# Substitutions in a nanobody directed at macrophage colony-stimulating factor 1 receptor

The target was an Ig-like C2-type domain of human macrophage colony-stimulating factor 1 receptor.

Target sequence: AYLNLSSEQNLIQEVTVGEGLNLKVMVEAYPGLQGFNWTYLGPFSDHQPEPKLANATTKDTYRHTFTLSLPRLKPSEAGRYSFLARNPGGWRALTFELTLR

Starting nanobody, numbered sequentially: QVQLVESGGGLVQAGGSLRLSCAASGRTFSEYTMGWFRQAPGKEREFVAVVFPGGGDTDYAHSVKGRFTISRDNAKNTVYLQMNSLKPEDTAVYYCAVNEPGGRGFGYIYWGQGTQVTVSS

The two are predicted to dock like this:
Amino acid sequence: AYLNLSSEQNLIQEVTVGEGLNLKVMVEAYPGLQGFNWTYLGPFSDHQPEPKLANATTKDTYRHTFTLSLPRLKPSEAGRYSFLARNPGGWRALTFELTLR
Amino acid sequence: QVQLVESGGGLVQAGGSLRLSCAASGRTFSEYTMGWFRQAPGKEREFVAVVFPGGGDTDYAHSVKGRFTISRDNAKNTVYLQMNSLKPEDTAVYYCAVNEPGGRGFGYIYWGQGTQVTVSS
């Protein structure tokens, strides 16, 4: 069994309020995924993120792309975002840190 | 309904150590992400450490790497933060946090009440 997470993006990014942002995680998994989740780890303010989520899976079912989108970044949405996935091989996570310019 | 209770804070001299504990109740959190955050006076709450389910992938704020260690005991629904080589800059209220494993693919964090850590020079 294997479960590998990666991204072509830098895990630490400088971001600008008001711009759109996508975080993309590529997953290779055998056997197939049993579950997945994005998590916002803060820092928190009065406003919580409301991202749009998307995913795609190849025909062989072993490769996936998961995308978290923030179409107009608010200052309160900077910070850490983690993607967590699970298959019979275990749990794996990949964390992005978004710092404001 | 979900309750998080931190303990282990206190006053310690620089260079010393403390171990924080956080007991989660109300449900079993073996599949939840658990973590620690802190807030110093006049600053926003900041990330300190996180431990993911299943095998203990971890991540740390740069300022604490090598000095702090997060761990979890799923049988006790408890997360720990071992803090070594403490500095005055570590003075803050430390909050335990758990993330529900998002039923819709994105989860939010539940917070505890916090425990004060004060590091004297």

All structures and binding effects described here were predicted, not measured.

Trial 1. In the starting nanobody, the first template, proline 53 was changed to tryptophan and glycine 107 to tyrosine. Pro53 in CDR2 had rested against target Leu84 and Trp91, while Gly107 in CDR3 had shared a backbone hydrogen bond with target Trp38. The substitutions were predicted to weaken binding greatly. No reliable pose emerged, but either large ring may have crowded a close-fitting site.

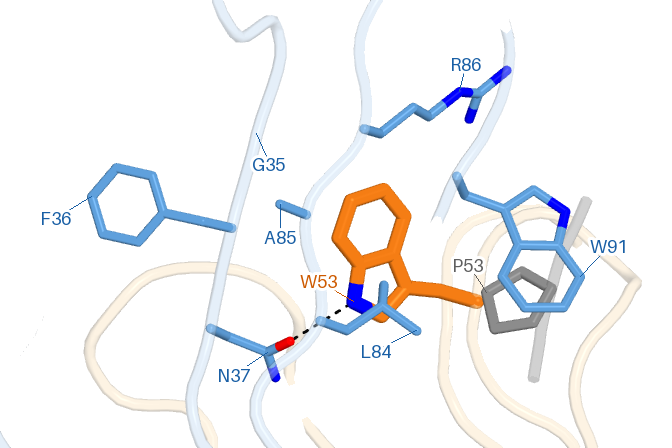
Proline 53 to tryptophan, with the old side chain gray, the new one orange, and target residues including Leu84 and Trp91 blue. In every panel, a dashed line is a polar contact in that particular model; the text counts only contacts that most of the models share.

Trial 2. Nanobody proline 53 was changed to leucine, and glycine 102, a CDR3 residue that grazed target Asn37, to isoleucine. The variant behaved in the model as a poorer binder than the template. Its placement was uncertain, so contacts could not explain the loss.

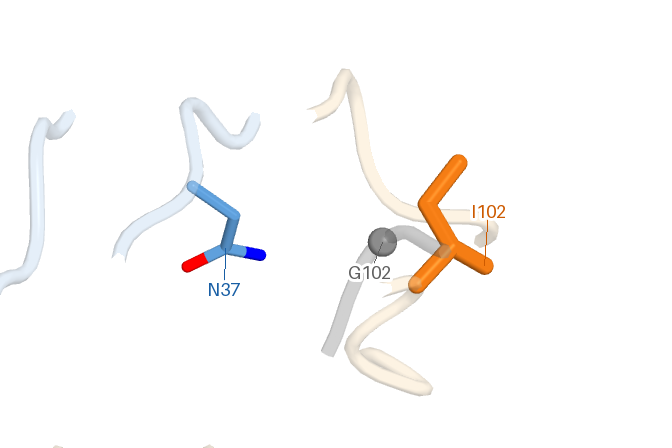
Glycine 102 to isoleucine, beside target Asn37.

Trial 3. Proline 53 to leucine was combined with threonine 33 to methionine in CDR1 and valine 50 to histidine in CDR2. Thr33 had brushed target Leu84, and Val50 had lain against target Leu41. Affinity was estimated to be far below the template's. No dependable structure resulted, although a polar histidine might have suited the leucine surface poorly.

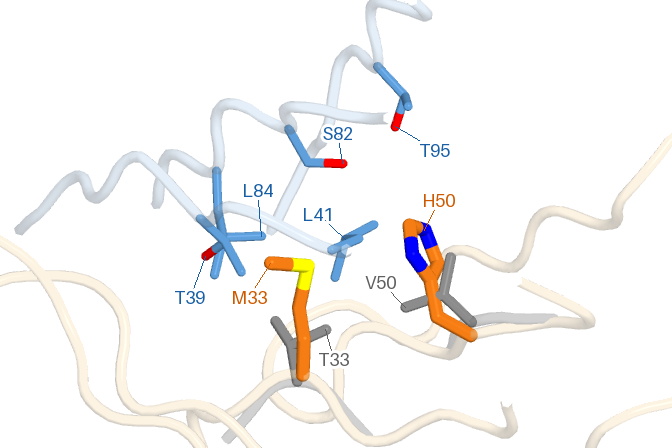
Threonine 33 to methionine and valine 50 to histidine, overlaid on the template's pose near target Leu41 and Leu84.

Trial 4. Proline 53 to leucine was paired with tyrosine 108 to methionine, replacing a CDR3 ring that touched target Gln48. The variant was expected to bind much less strongly and could not be placed reliably. The recurrence of Leu53 in weaker nanobodies cast suspicion on it, though it had not been tested alone.

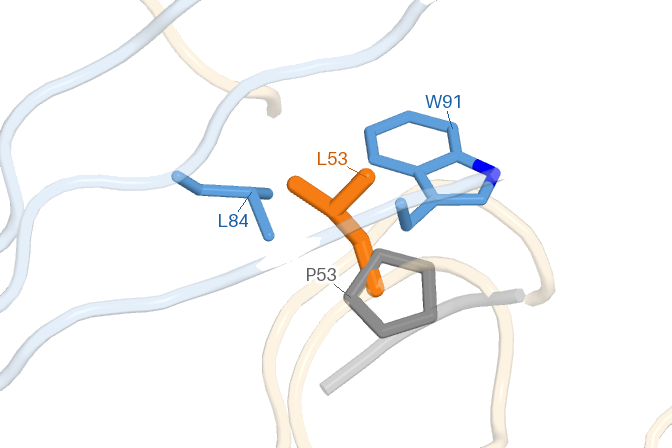
Proline 53 to leucine, overlaid on the template's pose beside target Leu84 and Trp91.

Trial 5. In CDR3, glycine 102 was changed to serine and isoleucine 109 to leucine. Gly102 had grazed target Asn37, and Ile109 had pressed against target Leu41. The variant showed better predicted binding and became the template. Ser102 only skimmed target Phe36 and Asn37, as Leu109 did target Thr39 and Tyr40, leaving the gain unexplained.

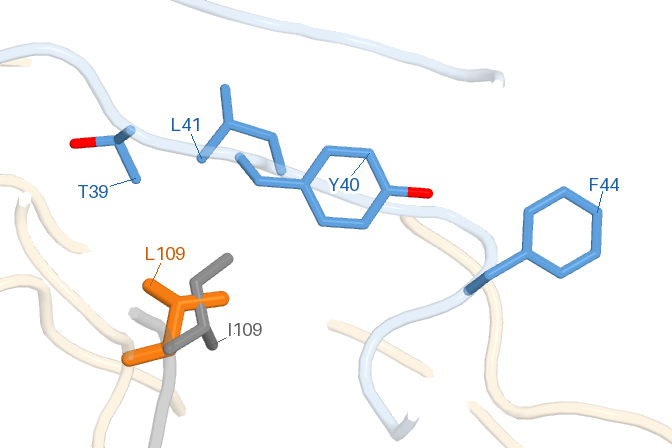
Isoleucine 109 to leucine, near target Thr39, Tyr40 and Leu41.

Trial 6. Glycine 54 in CDR2, lightly touching target Trp91, was changed to isoleucine, and asparagine 99 in CDR3, hydrogen-bonded to target Asn37 and Thr39, to aspartate. By the model's reckoning, this was a much weaker binder. Its pose was unresolved, but aspartate lacks asparagine's side-chain hydrogen-bond donor, and isoleucine may have strained the loop.

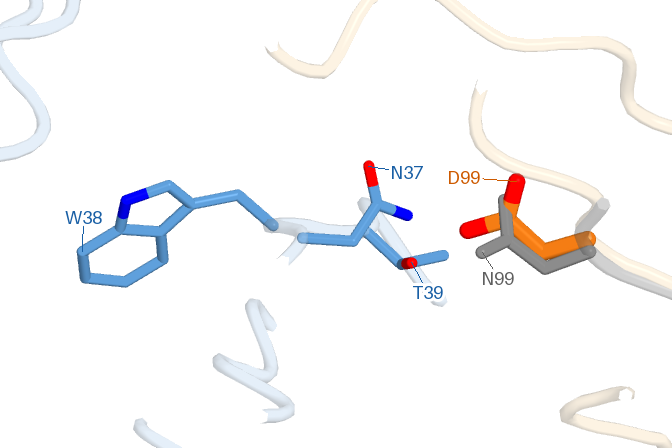
Asparagine 99 to aspartate, overlaid on the template's pose near target Asn37 and Thr39.

Trial 7. Phenylalanine 52, whose CDR2 ring covered target Ser82, Leu84 and Ala93, was changed to valine. The substitution weakened predicted binding. Val52 reached only target Leu84, suggesting that the ring's breadth mattered more than a new hydrogen bond from nanobody Asp57 to the target Ala93 backbone.

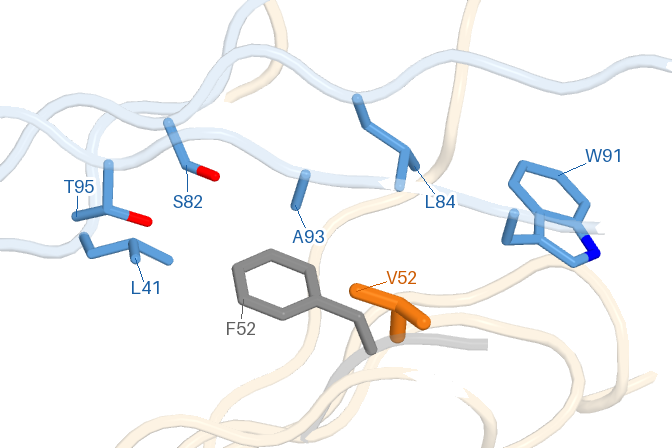
Phenylalanine 52 to valine, near target Ser82, Leu84 and Ala93.

Trial 8. Nanobody valine 50 was changed to glutamine and, in CDR3, proline 101 to alanine and glycine 105 to proline. The old residues had respectively contacted target Leu41, brushed target Asn37 and hydrogen-bonded to the target Trp38 backbone. The variant behaved as a severely compromised binder in the prediction, with no trustworthy pose. Glutamine's polarity or proline's rigid backbone, which cannot donate a hydrogen bond, may have contributed.

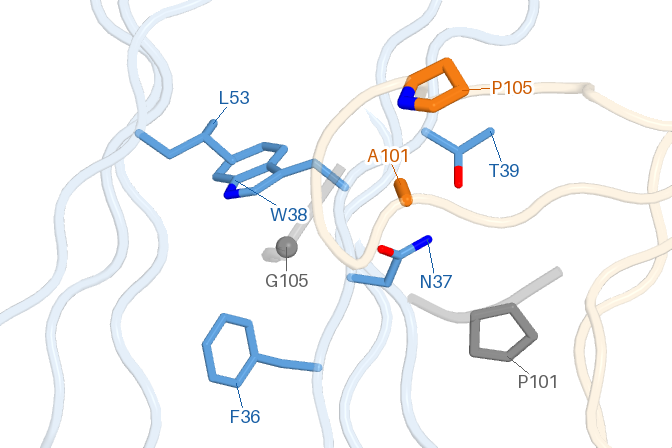
Proline 101 to alanine and glycine 105 to proline, overlaid on the template's pose near target Asn37 and Trp38.

Trial 9. Nanobody serine 102 was returned to glycine, and leucine 109 changed to asparagine. Ser102 had skimmed target Phe36 and Asn37, and Leu109 target Thr39 and Tyr40. Estimated affinity was much lower than the template's. Asn109 held no stable contact. Nanobody Tyr108 gained packing with target Thr39, but nanobody Phe37, Phe47 and Asn99 lost theirs with target Leu41, Arg80 and Thr39, respectively. Since the starting design had accommodated Gly102, the polar residue at 109 was the likelier cause.

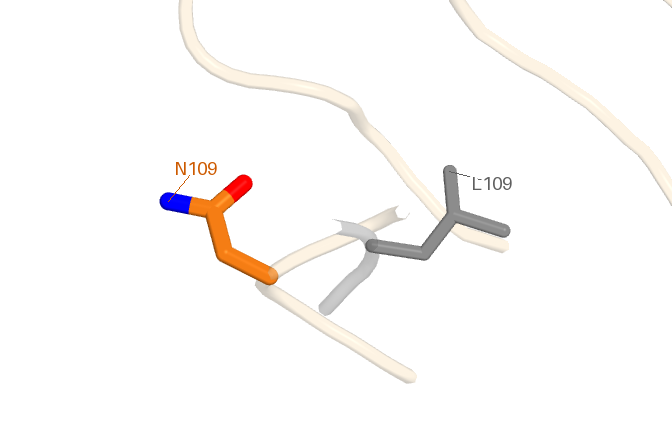
Leucine 109 to asparagine, with the old binder overlaid on the new pose and no target residue near enough to draw.

Trial 10. Nanobody phenylalanine 52 was changed to histidine and proline 53 to glycine. Together the old residues had covered target Ser82, Leu84, Trp91 and Ala93. The variant was expected to bind less strongly. His52 lost target Ser82, and Gly53 merely grazed target Trp91. Reduced packing apparently outweighed new hydrogen bonds from nanobody Asp57 and Tyr108 to the target backbone.

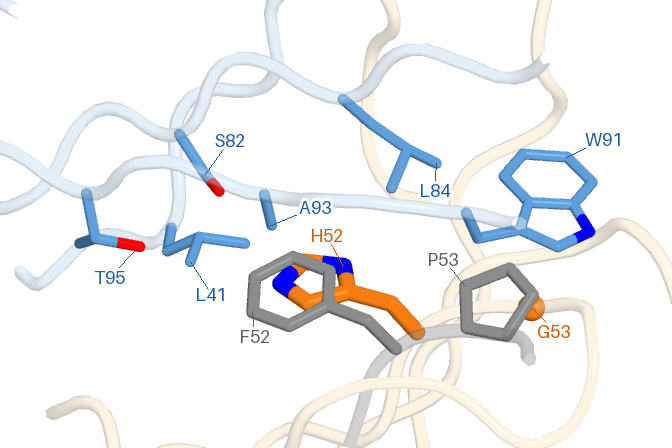
Phenylalanine 52 to histidine and proline 53 to glycine, near target Leu84, Trp91 and Ala93.

Trial 11. Nanobody proline 53, seated against target Leu84 and Trp91, was changed to tyrosine on its own. The variant showed far poorer predicted binding. Tyr53 kept both partners and reached target Asn37, but nanobody Glu31 lost its packing with target Trp91, as did nanobody Phe106 with target Thr39. Proline's compact, rigid ring probably helped the surrounding loops fit.

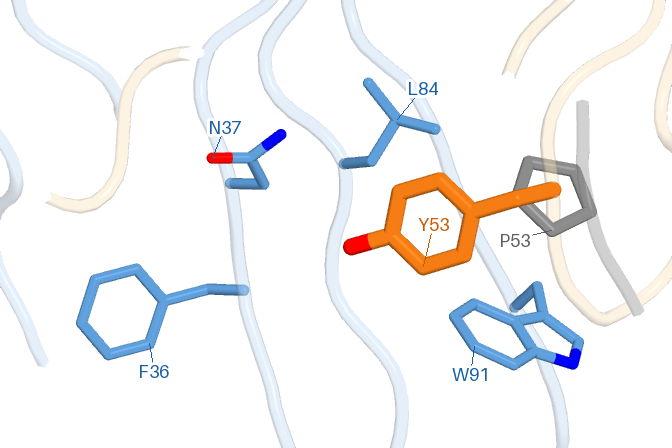
Proline 53 to tyrosine, with the old binder overlaid on the new pose near target Asn37, Leu84 and Trp91.

Trial 12. Nanobody threonine 33 was changed to alanine, phenylalanine 52 to tryptophan and proline 53 to lysine. All had touched target Leu84, Thr33 only lightly. The model rated this a much weaker binder and gave no reliable pose. Added bulk or charge may have disrupted the largely hydrophobic patch.

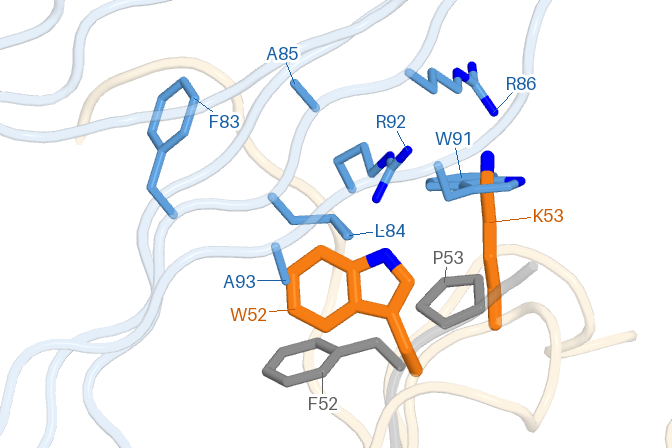
Phenylalanine 52 to tryptophan and proline 53 to lysine, overlaid on the template's pose near target Leu84, Trp91 and Ala93.

Trial 13. Nanobody valine 50, against target Leu41, was changed to isoleucine, and proline 53, against target Leu84 and Trp91, to valine. The substitutions sharply weakened predicted binding. Both positions kept their partners, but Glu31 in CDR1 lost its salt bridge to target Arg86 and its contact with target Trp91. Even modest changes in shape seemed able to disturb a neighboring loop.

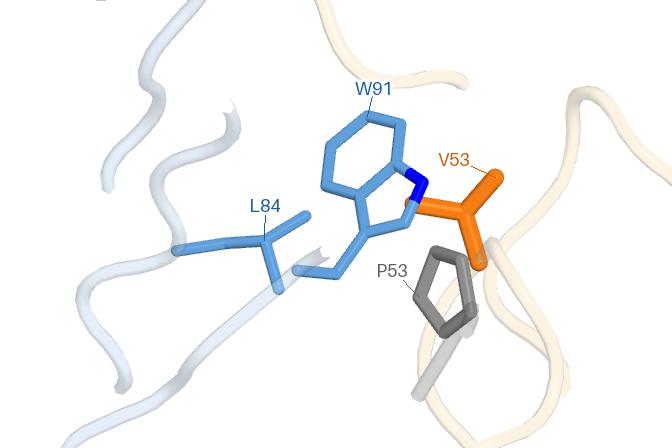
Proline 53 to valine, beside target Leu84 and Trp91.

Trial 14. In CDR3, phenylalanine 106 was changed to valine and tyrosine 108 to arginine. Phe106 had nestled among target Trp38, Thr39, Tyr40, Pro51 and Leu68, its backbone bonded to target Asn37, while Tyr108 had touched target Gln48. The variant behaved in the model as a compromised binder. Arg108 kept its partner, whereas Val106 gained target Tyr81 but lost Pro51 and Asn37. Nanobody Gly105 also lost its backbone bond to target Trp38, so the aromatic rings may have helped seat the loop.

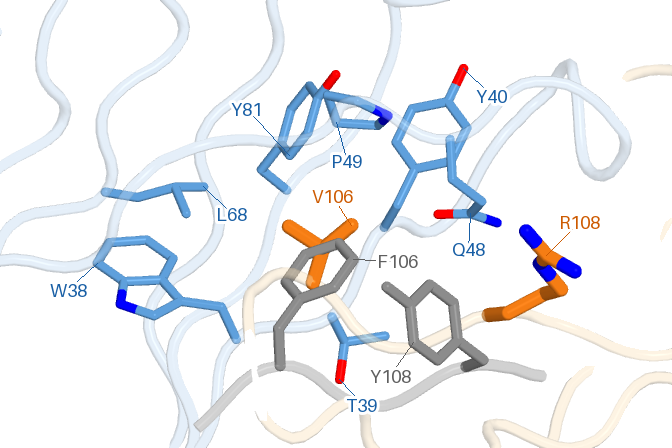
Phenylalanine 106 to valine and tyrosine 108 to arginine, near target Trp38, Tyr40 and Gln48.

Trial 15. Nanobody glycine 105 was changed to arginine and glycine 107 to serine. Both had paired with the target Trp38 backbone, and Gly107 had also bonded to target Asn37. Affinity was estimated to be higher, and the variant became the template. Both Trp38 bonds persisted, Arg105 lay against target Phe36, and Ser107 hydrogen-bonded to target Asn37 and the Tyr40 backbone. Nanobody Asp57 and Tyr108 gained bonds to the backbones of target Ala93 and Pro49. These additions plausibly outweighed nanobody Phe106's lost contacts with target Asn37 and Thr39.

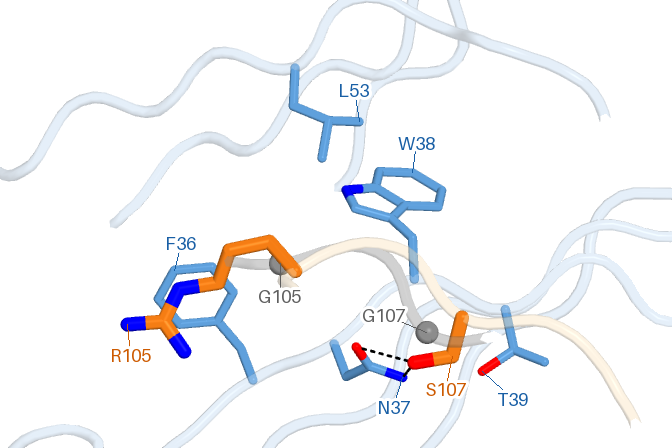
Glycine 105 to arginine and glycine 107 to serine, near target Phe36, Asn37 and Trp38.

Trial 16. Proline 101 in CDR3, which had no persistent target contact, was changed to phenylalanine. The variant was predicted to bind more strongly and became the template. Phe101 met target Gly35, Phe36, Asn37, Leu84, Arg86 and Trp91, while nanobody Asn99 and Ser107 gained hydrogen bonds to target Asn37 and Trp38, respectively. The ring probably filled unused space across neighboring target strands.

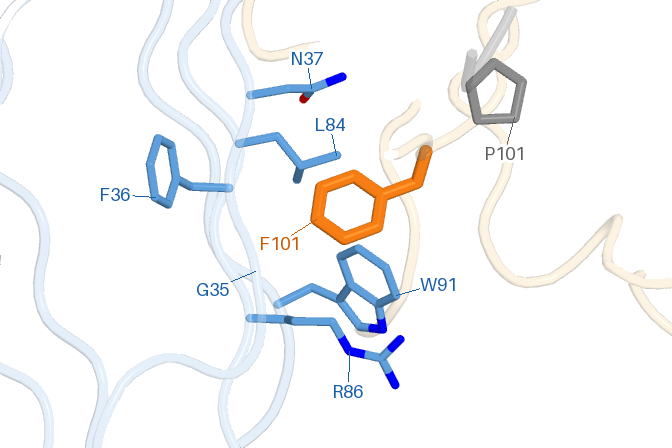
Proline 101 to phenylalanine, among target Phe36, Asn37, Leu84, Arg86 and Trp91.

Trial 17. Threonine 58 in CDR2 and arginine 104 in CDR3 were each changed to isoleucine, and serine 107 to glycine. Thr58 had lacked stable contact, Arg104 had grazed target Asn37, and Ser107 had hydrogen-bonded along target Asn37 through Tyr40. The variant showed better predicted binding and was kept. Neither isoleucine added contacts, and Gly107 retained only the backbone pairing with target Trp38 and Tyr40. Framework Phe37 reached target Pro43, while nanobody Tyr60 lost a backbone bond to target Arg80. These contacts did not clearly explain the gain.

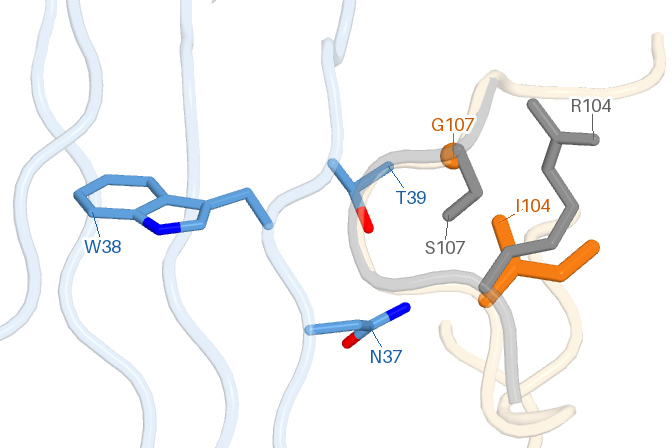
Serine 107 to glycine and arginine 104 to isoleucine, near target Asn37, Trp38 and Thr39.

The best design came from trial 17 and was predicted to bind far better than the start, with a confidently modelled interface. It carried Ile58, Phe101, Ser102, Ile104, Arg105 and Leu109.

Final nanobody: QVQLVESGGGLVQAGGSLRLSCAASGRTFSEYTMGWFRQAPGKEREFVAVVFPGGGDIDYAHSVKGRFTISRDNAKNTVYLQMNSLKPEDTAVYYCAVNEFSGIRFGYLYWGQGTQVTVSS

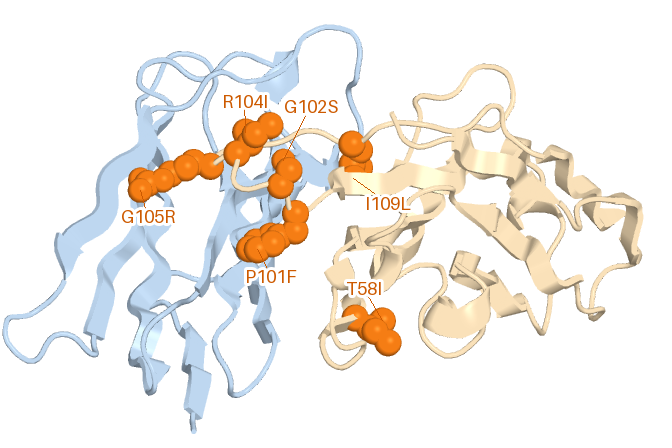
The final complex, with the target pale blue, the binder pale orange and side chains differing from the start as orange spheres.

The predictions favored a CDR3 that paired its backbone with target Trp38 and Tyr40, with glycine or serine at 107 and arginine accommodated at 105. Aromatic residues flanked this pairing: nanobody Phe101 bridged target Phe36 and Trp91, Phe106 sat among target Trp38, Tyr40 and Leu68, and Tyr108 met target Gln48. In CDR2, the predictions favored Phe52 and Pro53 over target Leu84. Hydrophobic nanobody Phe37, Val50 and Leu109 surrounded target Leu41, nanobody Asn99 bonded to target Asn37 and Thr39, and acidic nanobody Glu31 and Asp59 paired with target Arg86 and Arg80.

The predictions disfavored shrinking nanobody Phe52, and every variant that replaced Pro53 fared worse. Polar residues at 50 or 109, aspartate at 99, proline at 105 and valine at 106 also appeared best avoided, although each was tried only alongside other substitutions.